# Minibinder candidates against a flavohemoprotein globin domain

The target is the globin domain of *Xylella fastidiosa* flavohemoprotein.

Target sequence: SFSPHTITLIKSTVPLLAEHGTTIIEAMYHRLFEDPQIEALFNQANQKNGTQIHALAGAILAYARNIDNPGVLASAIERIAQKHVGYAIHPEHYPHVATALLGAIKKVLGDVATSEVLEAWGEAYWFIANLLKDREA

Starting binder: SEESRRSAIMTYLIFQKMQAIAFEIWFEANKDKSDDPEAVREMKRAIDQLFDVIDEAIREGSLSDEQLQRIDSLNNRIKELQ

Co-folded model of the target and the binder:
């Protein structure tokens, strides 16, 4: 679980995530799409559909809103662990996603995205990513 | 290069898996707020199927057009059910 300090920082971003979440996701996509092969995959699948951007923004908002709810997080982790077959994922890909997310938060939230806020979101991201990295196939 | 393309596919799949995890968290936070139990079951099923197709592609180290279309369809279905 997260420290009260981290929880407070994540919770402080909730109003801006509610207002600007889709803009954050768009900025995250823009950072990922610096690689045109990644952009092509998103264009073929679902990037042209604003519906997916809104769904992901809603999901990230739900994570932030429930960052202090150990019952919800534990239940979700248990379901993910039951479904997640232990496939080794090469570790360099997780930092790339982290960089895109944190860069998007910094760009869109501006002065609110202090180093402490970015560190808190990094911790929240790596909590999930480490669950996946620790699995072996 | 082929190595560069394979790396892009894996980055895409990891992003899709992180997105699926975010959907699961949303589902757990919101499932009890619904008055439509069939929609809740359908969302759970769609999220499970999304994990299945992503994990299949990761295991194969490749991403077919069919898998791409399946991921797109499942993401759209999840949004419709939110």
């Amino acid at each position: 679980s997260f420290s009260p300090h981290t929880i407070t920082l994540i919770k402080s971003t909730v109003p801006l995530l509610a207002e600007h979440g889709t803009t954050i996701i768009e900025a995250m996509y823009h950072r990922l799409f610096e690689d045109p092969q990644i952009e092509a995959l998103f264009n073929q699948a679902n990037q042209k559909n604003g519906t997916q951007i809104h769904a992901l923004a809603g999901a990230i908002l739900a994570y932030a809103r429930n960052i202090d709810n150990p019952g919800v997080l534990a239940s979700a982790i248990e379901r993910i662990a039951q479904k997640h077959v232990g496939y080794a994922i090469h570790p360099e890909h997780y930092p790339h996603v982290a960089t895109a997310l944190l860069g998007a938060i910094k760009k869109v939230l501006g002065d609110v995205a202090t180093s402490e806020v970015l560190e808190a979101w990094g911790e929240a991201y790596w909590f999930i990513a480490n669950l996946l990295k620790d699995r072996e196939a | 290069s082929e190595e560069s393309r394979r790396s892009a596919i894996m980055t895409y799949l990891i992003f899709q898996k992180m997105q699926a995890i975010a959907f699961e968290i949303w589902f757990e936070a919101n499932k009890d707020k619904s008055d439509d139990p069939e929609a809740v079951r359908e969302m759970k099923r769609a999220i499970d199927q999304l994990f299945d197709v992503i994990d299949e592609a990761i295991r194969e180290g490749s991403l077919s057009d069919e898998q791409l279309q399946r991921i797109d369809s499942l993401n759209n279905r999840i949004k419709e059910l939110q």

All structures and binding changes here are computed predictions, and none has been checked by measurement.

## 1. A22L and G61E

Binder A22, in helix 1, rests against target A59, while loop residue G61 has no stable contact. When assessed for binding, the candidate is predicted to bind far more strongly than the start, and both mutations are kept.

L22 reaches target Y63, and E61 still has no steady partner. Leucine filling space beside an aromatic ring is the likelier cause, though neither mutation is tested alone.

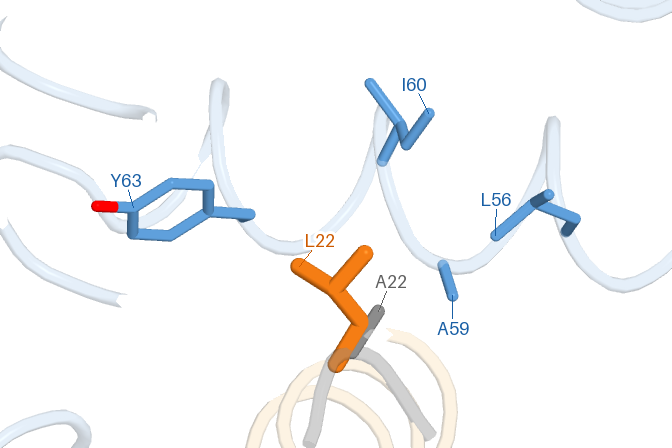
A22L near target L56, A59, I60 and Y63, with the old side chain gray, the new one orange and target residues blue. Each close-up shows one of several predicted models, with close polar atoms joined by dashes; only those that persist from model to model count as bonds in the text.

## 2. I14A

In helix 1, binder I14 contacts target I89, H93 and Y94. Flag on I14A: predicted affinity gain, so it carries forward.

A14 retains only target I89, while binder M10 gains target Y94. The branched isoleucine may have crowded this patch.

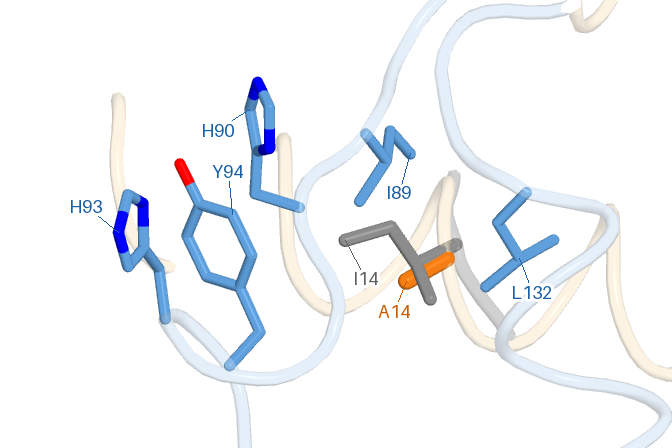
I14A beside target I89, H93 and Y94.

## 3. E24V and D55N

Binder E24 (helix 1) lies against target A76 and I80 and forms a salt bridge with R79. Binder D55 (helix 2) grazes target H84 and Y87. The pair seems inconsequential for predicted binding and is dropped.

V24 keeps the same neighbors without the bridge, and N55 hydrogen-bonds to the target K83 backbone. Loss and gain may cancel.

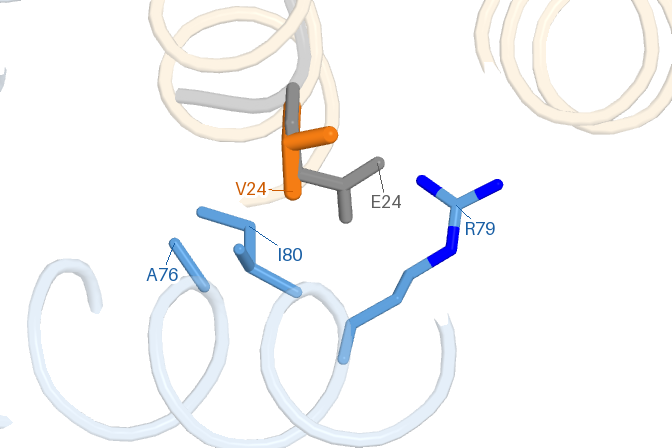
E24V beside target A76, R79 and I80.

## 4. S4T and D48E

Binder S4 (helix 1) hydrogen-bonds to target Q37, and binder D48 (helix 2) pairs with target R79 and touches K83. This candidate is predicted to bind about as tightly as the best design so far and is set aside.

T4 preserves the hydroxyl and its bond. E48 loses the salt bridge but stays against target K83, suggesting that this bridge is dispensable.

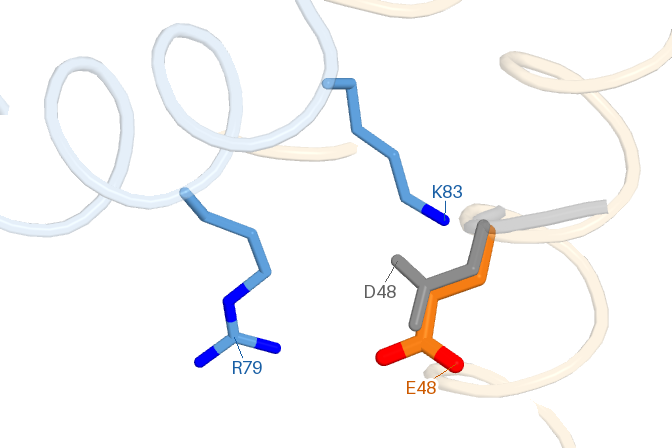
D48E with target R79 and K83.

## 5. M18I

Binder M18, in helix 1, lightly contacts target M28, V97, Y125, I128 and L132. On assessment, computed binding roughly matches the best design so far, so methionine stays.

I18 settles against target Y94, Y125, I128 and A129. This hydrophobic pocket apparently accepts either shape.

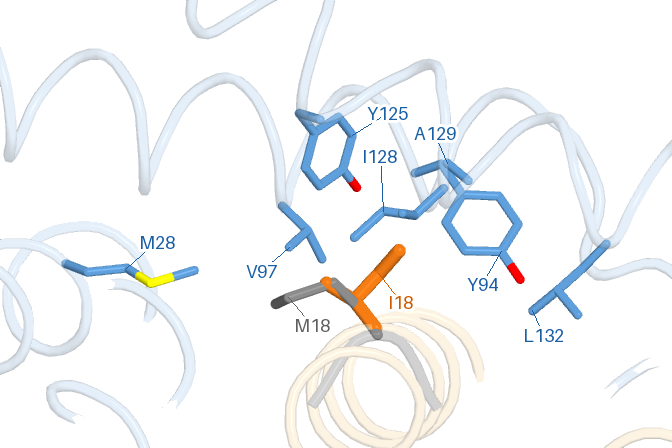
M18I among target Y94, Y125, I128 and A129.

## 6. M18I, D55E and I58M

M18I returns with two helix 2 mutations: binder D55 skims target H84 and Y87, and binder I58 contacts target Y87 and I89. Flag on the trio: predicted affinity essentially unchanged, and none is kept.

I18 again meets target Y125 and I128, while M58 retains only target Y87. E55 hydrogen-bonds to the target backbone at G86 and Y87, but repulsion from target E136 may offset that.

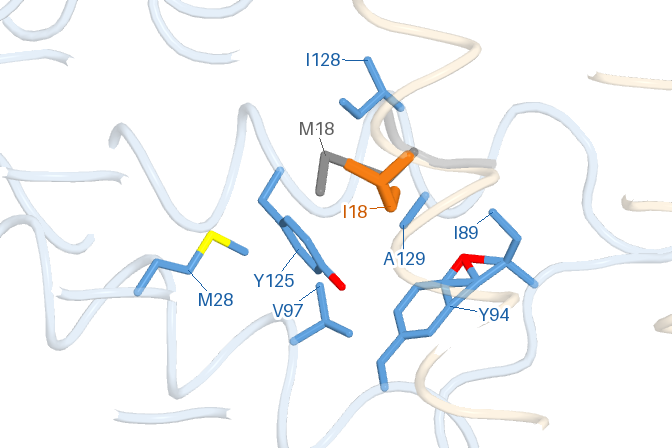
M18I among target I89, Y125, I128 and A129.

## 7. F15V and D72L

Binder F15 (helix 1) nestles among target M28, Y29, L32, F42, L56 and V97. Binder D72 (helix 3) touches target A45. The mutations seem to leave modelled binding about level and are not retained.

V15 keeps only target Y29 and V97, while L72 adds target N49 and Q52. Leucine may compensate for the missing ring, so this does not establish that F15 is expendable.

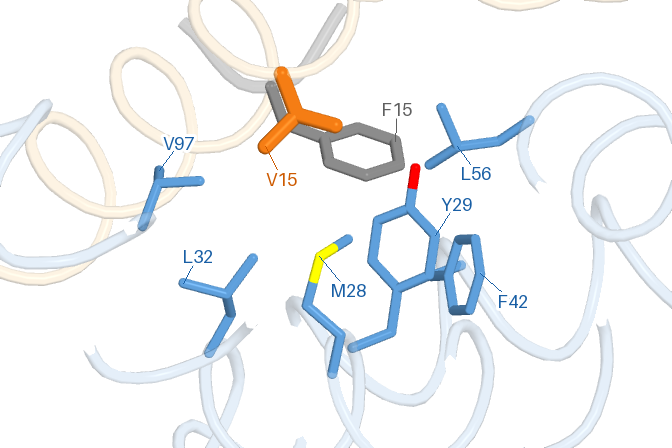
F15V among target M28, Y29, L32, F42, L56 and V97.

## 8. Y12F

Binder Y12, in helix 1, lies on target L41 and F42 and hydrogen-bonds to Q47. The candidate is expected to bind about as tightly as the best design so far, so tyrosine stays.

F12 loses the bond, keeps target L41 and F42, and adds A45. The ring probably matters more than the hydroxyl.

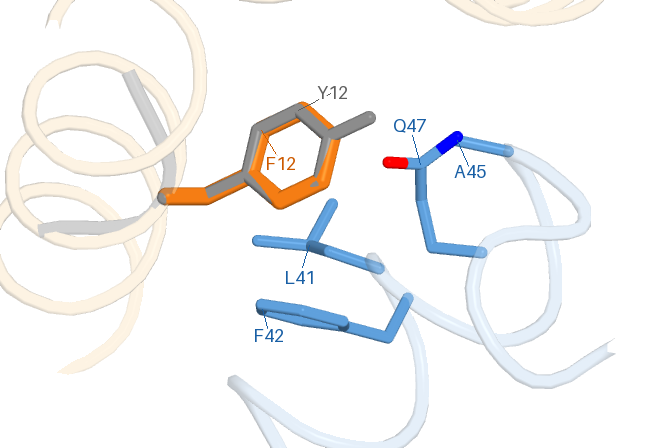
Y12F with target L41, F42, A45 and Q47.

## 9. S4A and D55E

Binder S4 hydrogen-bonds to target Q37, and binder D55 just reaches target H84 and Y87. Assessed against the best design so far, the candidate has similar predicted affinity and is dropped.

A4 loses the bond, and E55 touches target G86. Either both changes matter little or they offset each other.

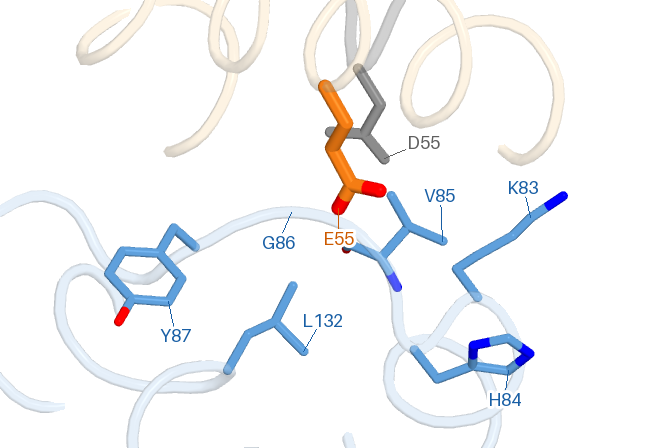
D55E near target H84, G86 and Y87.

## 10. S7E, K44S and N75K

Binder S7 (helix 1) grazes target Y94, and binder N75 (helix 3) brushes target Q47 and Q52. Binder K44 (helix 2) sits against target R79, which is also positive. Flag on this set: predicted affinity gain, and all three carry forward.

S44 hydrogen-bonds to target R79, K75 does so to target Q52, and E7 remains peripheral. Relieved repulsion and lysine's longer reach are both plausible causes, though neither is isolated.

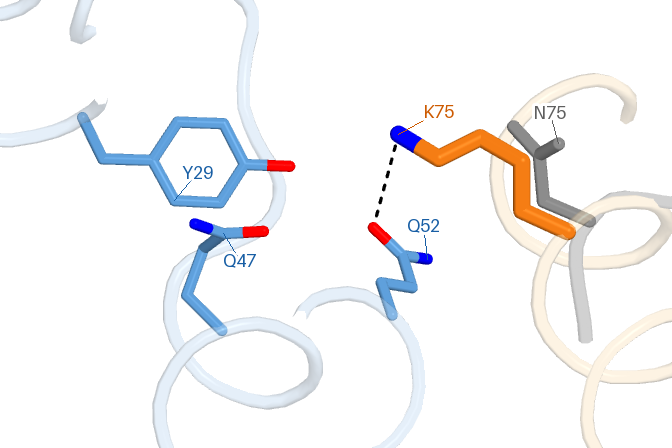
N75K near target Y29, Q47 and Q52.

## 11. D55E and K79S

Binder D55 now rests on target Y87, and binder K79 (helix 3) on target T51, H54 and A55. The pair seems slightly favorable to predicted binding and is kept.

E55 moves to target H84, S79 retains target T51, and binder Q82 gains a hydrogen bond to the target A55 backbone. Earlier candidates containing D55E were neutral, which hints, without proof, that the smaller serine helps helix 3 settle.

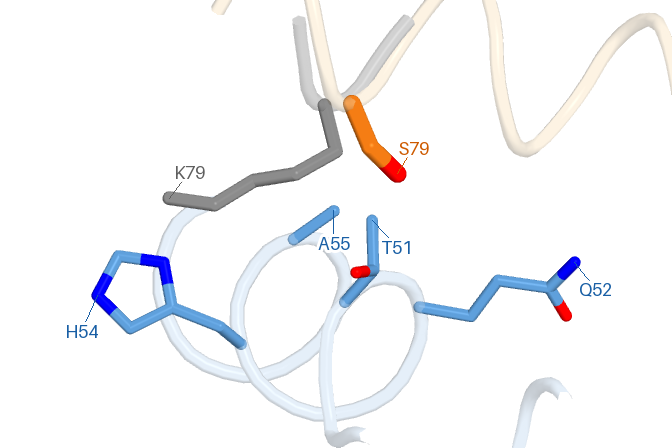
K79S beside target T51, H54 and A55.

## 12. Y12W and I58V

Binder Y12 covers target L41 and F42, while binder I58 meets target Y87 and I89. This candidate is predicted to bind less tightly than the best design so far and is discarded.

W12 keeps its neighbors and hydrogen-bonds to target Q47, but V58 only skims the target's G86–I89 loop. Binder R5 loses its backbone bond to target Q37. Valine may be too short, or tryptophan may displace helix 1.

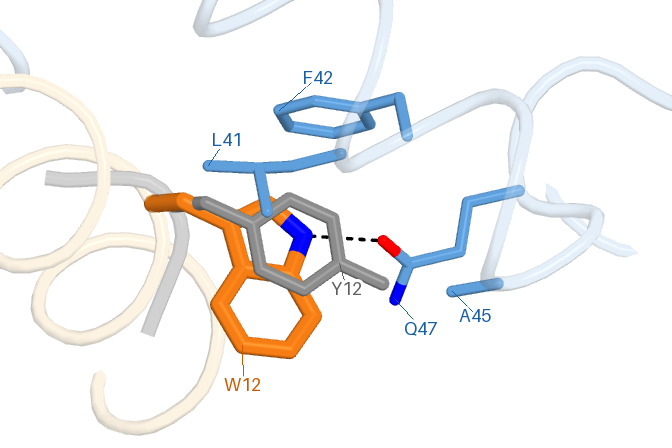
Y12W with target L41, F42, A45 and Q47.

## 13. E7S, I21A and Q82M

Binder E7 brushes target Y94, and binder I21 (helix 1) contacts target I80, I128, L131 and L132. The binder's terminal Q82 bonds to the target A55 backbone. On assessment, computed binding is about equal to the best design so far, which stands.

S7 grazes target H93, A21 keeps only target L132, and M82 touches target A55 without the bond. The contacts do not readily explain why these losses are tolerated.

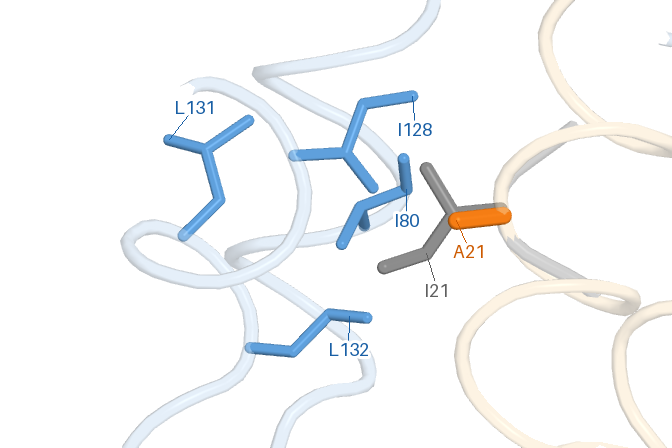
I21A among target I80, I128, L131 and L132.

## 14. E28W and Q82I

Binder E28 (helix 1) touches target S75 and A76, and binder Q82 bonds to target A55. Flag on the pair: little predicted change in affinity, so neither is adopted.

W28 adds target V72 and R79, while I82 keeps only nonpolar contact with target A55. Binder E24 loses its salt bridge to target R79, so lost polar interactions may cancel the wider coverage.

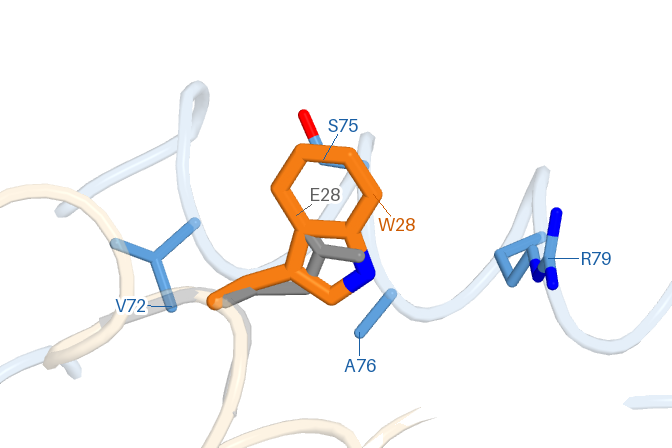
E28W beside target V72, S75, A76 and R79.

## 15. Q16Y and F51T

Binder Q16 (helix 1) scarcely reaches target F42, while binder F51 (helix 2) leans on target I80 and H84. The mutations seem unfavorable to predicted binding and are rejected.

Y16 lies against target F42, and T51 contacts target K83 and H84 but loses I80. Removing the ring from I80 is a plausible cost, although crowding by tyrosine cannot be excluded.

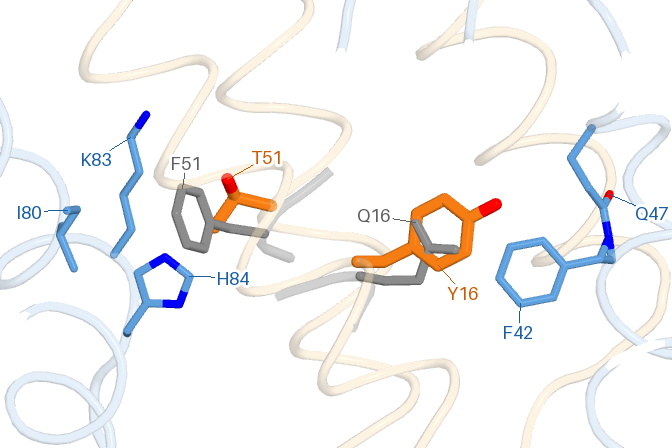
F51T and Q16Y with target F42, I80, K83 and H84.

## The best design and what the predictions favor

Candidate 11 is best overall and is predicted to bind far more strongly than the start. It carries S7E, I14A, A22L, K44S, D55E, G61E, N75K and K79S.

Final binder: SEESRREAIMTYLAFQKMQAILFEIWFEANKDKSDDPEAVREMSRAIDQLFDVIEEAIREESLSDEQLQRIDSLKNRISELQ

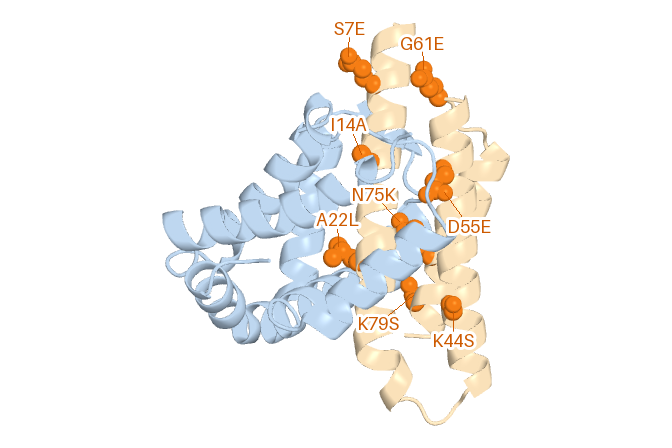
The final complex, with the target pale blue, the binder pale orange and side chains that differ from the start as orange spheres.

The predictions favor a hydrophobic face on binder helix 1, sized to fit each patch. That means leucine at 22 reaching target Y63, a small residue at 14 beside target I89, and tyrosine or phenylalanine at 12 over target L41 and F42. Binder F15, M18 and I21 occupy the nonpolar center, though each was replaced in a candidate without net predicted loss.

On the other helices, the favored combinations have serine at 44 facing target R79, lysine at 75 bonding to target Q52 and, more tentatively, serine at 79. Substantial hydrophobic side chains at 51 and 58 cover target I80, H84, Y87 and I89.

The predictions argue against bulk at binder position 14. Less certainly, because the mutations came in groups, they discourage positive charge beside target R79, and shrinking binder 51 or 58 while enlarging 16 or 12, respectively.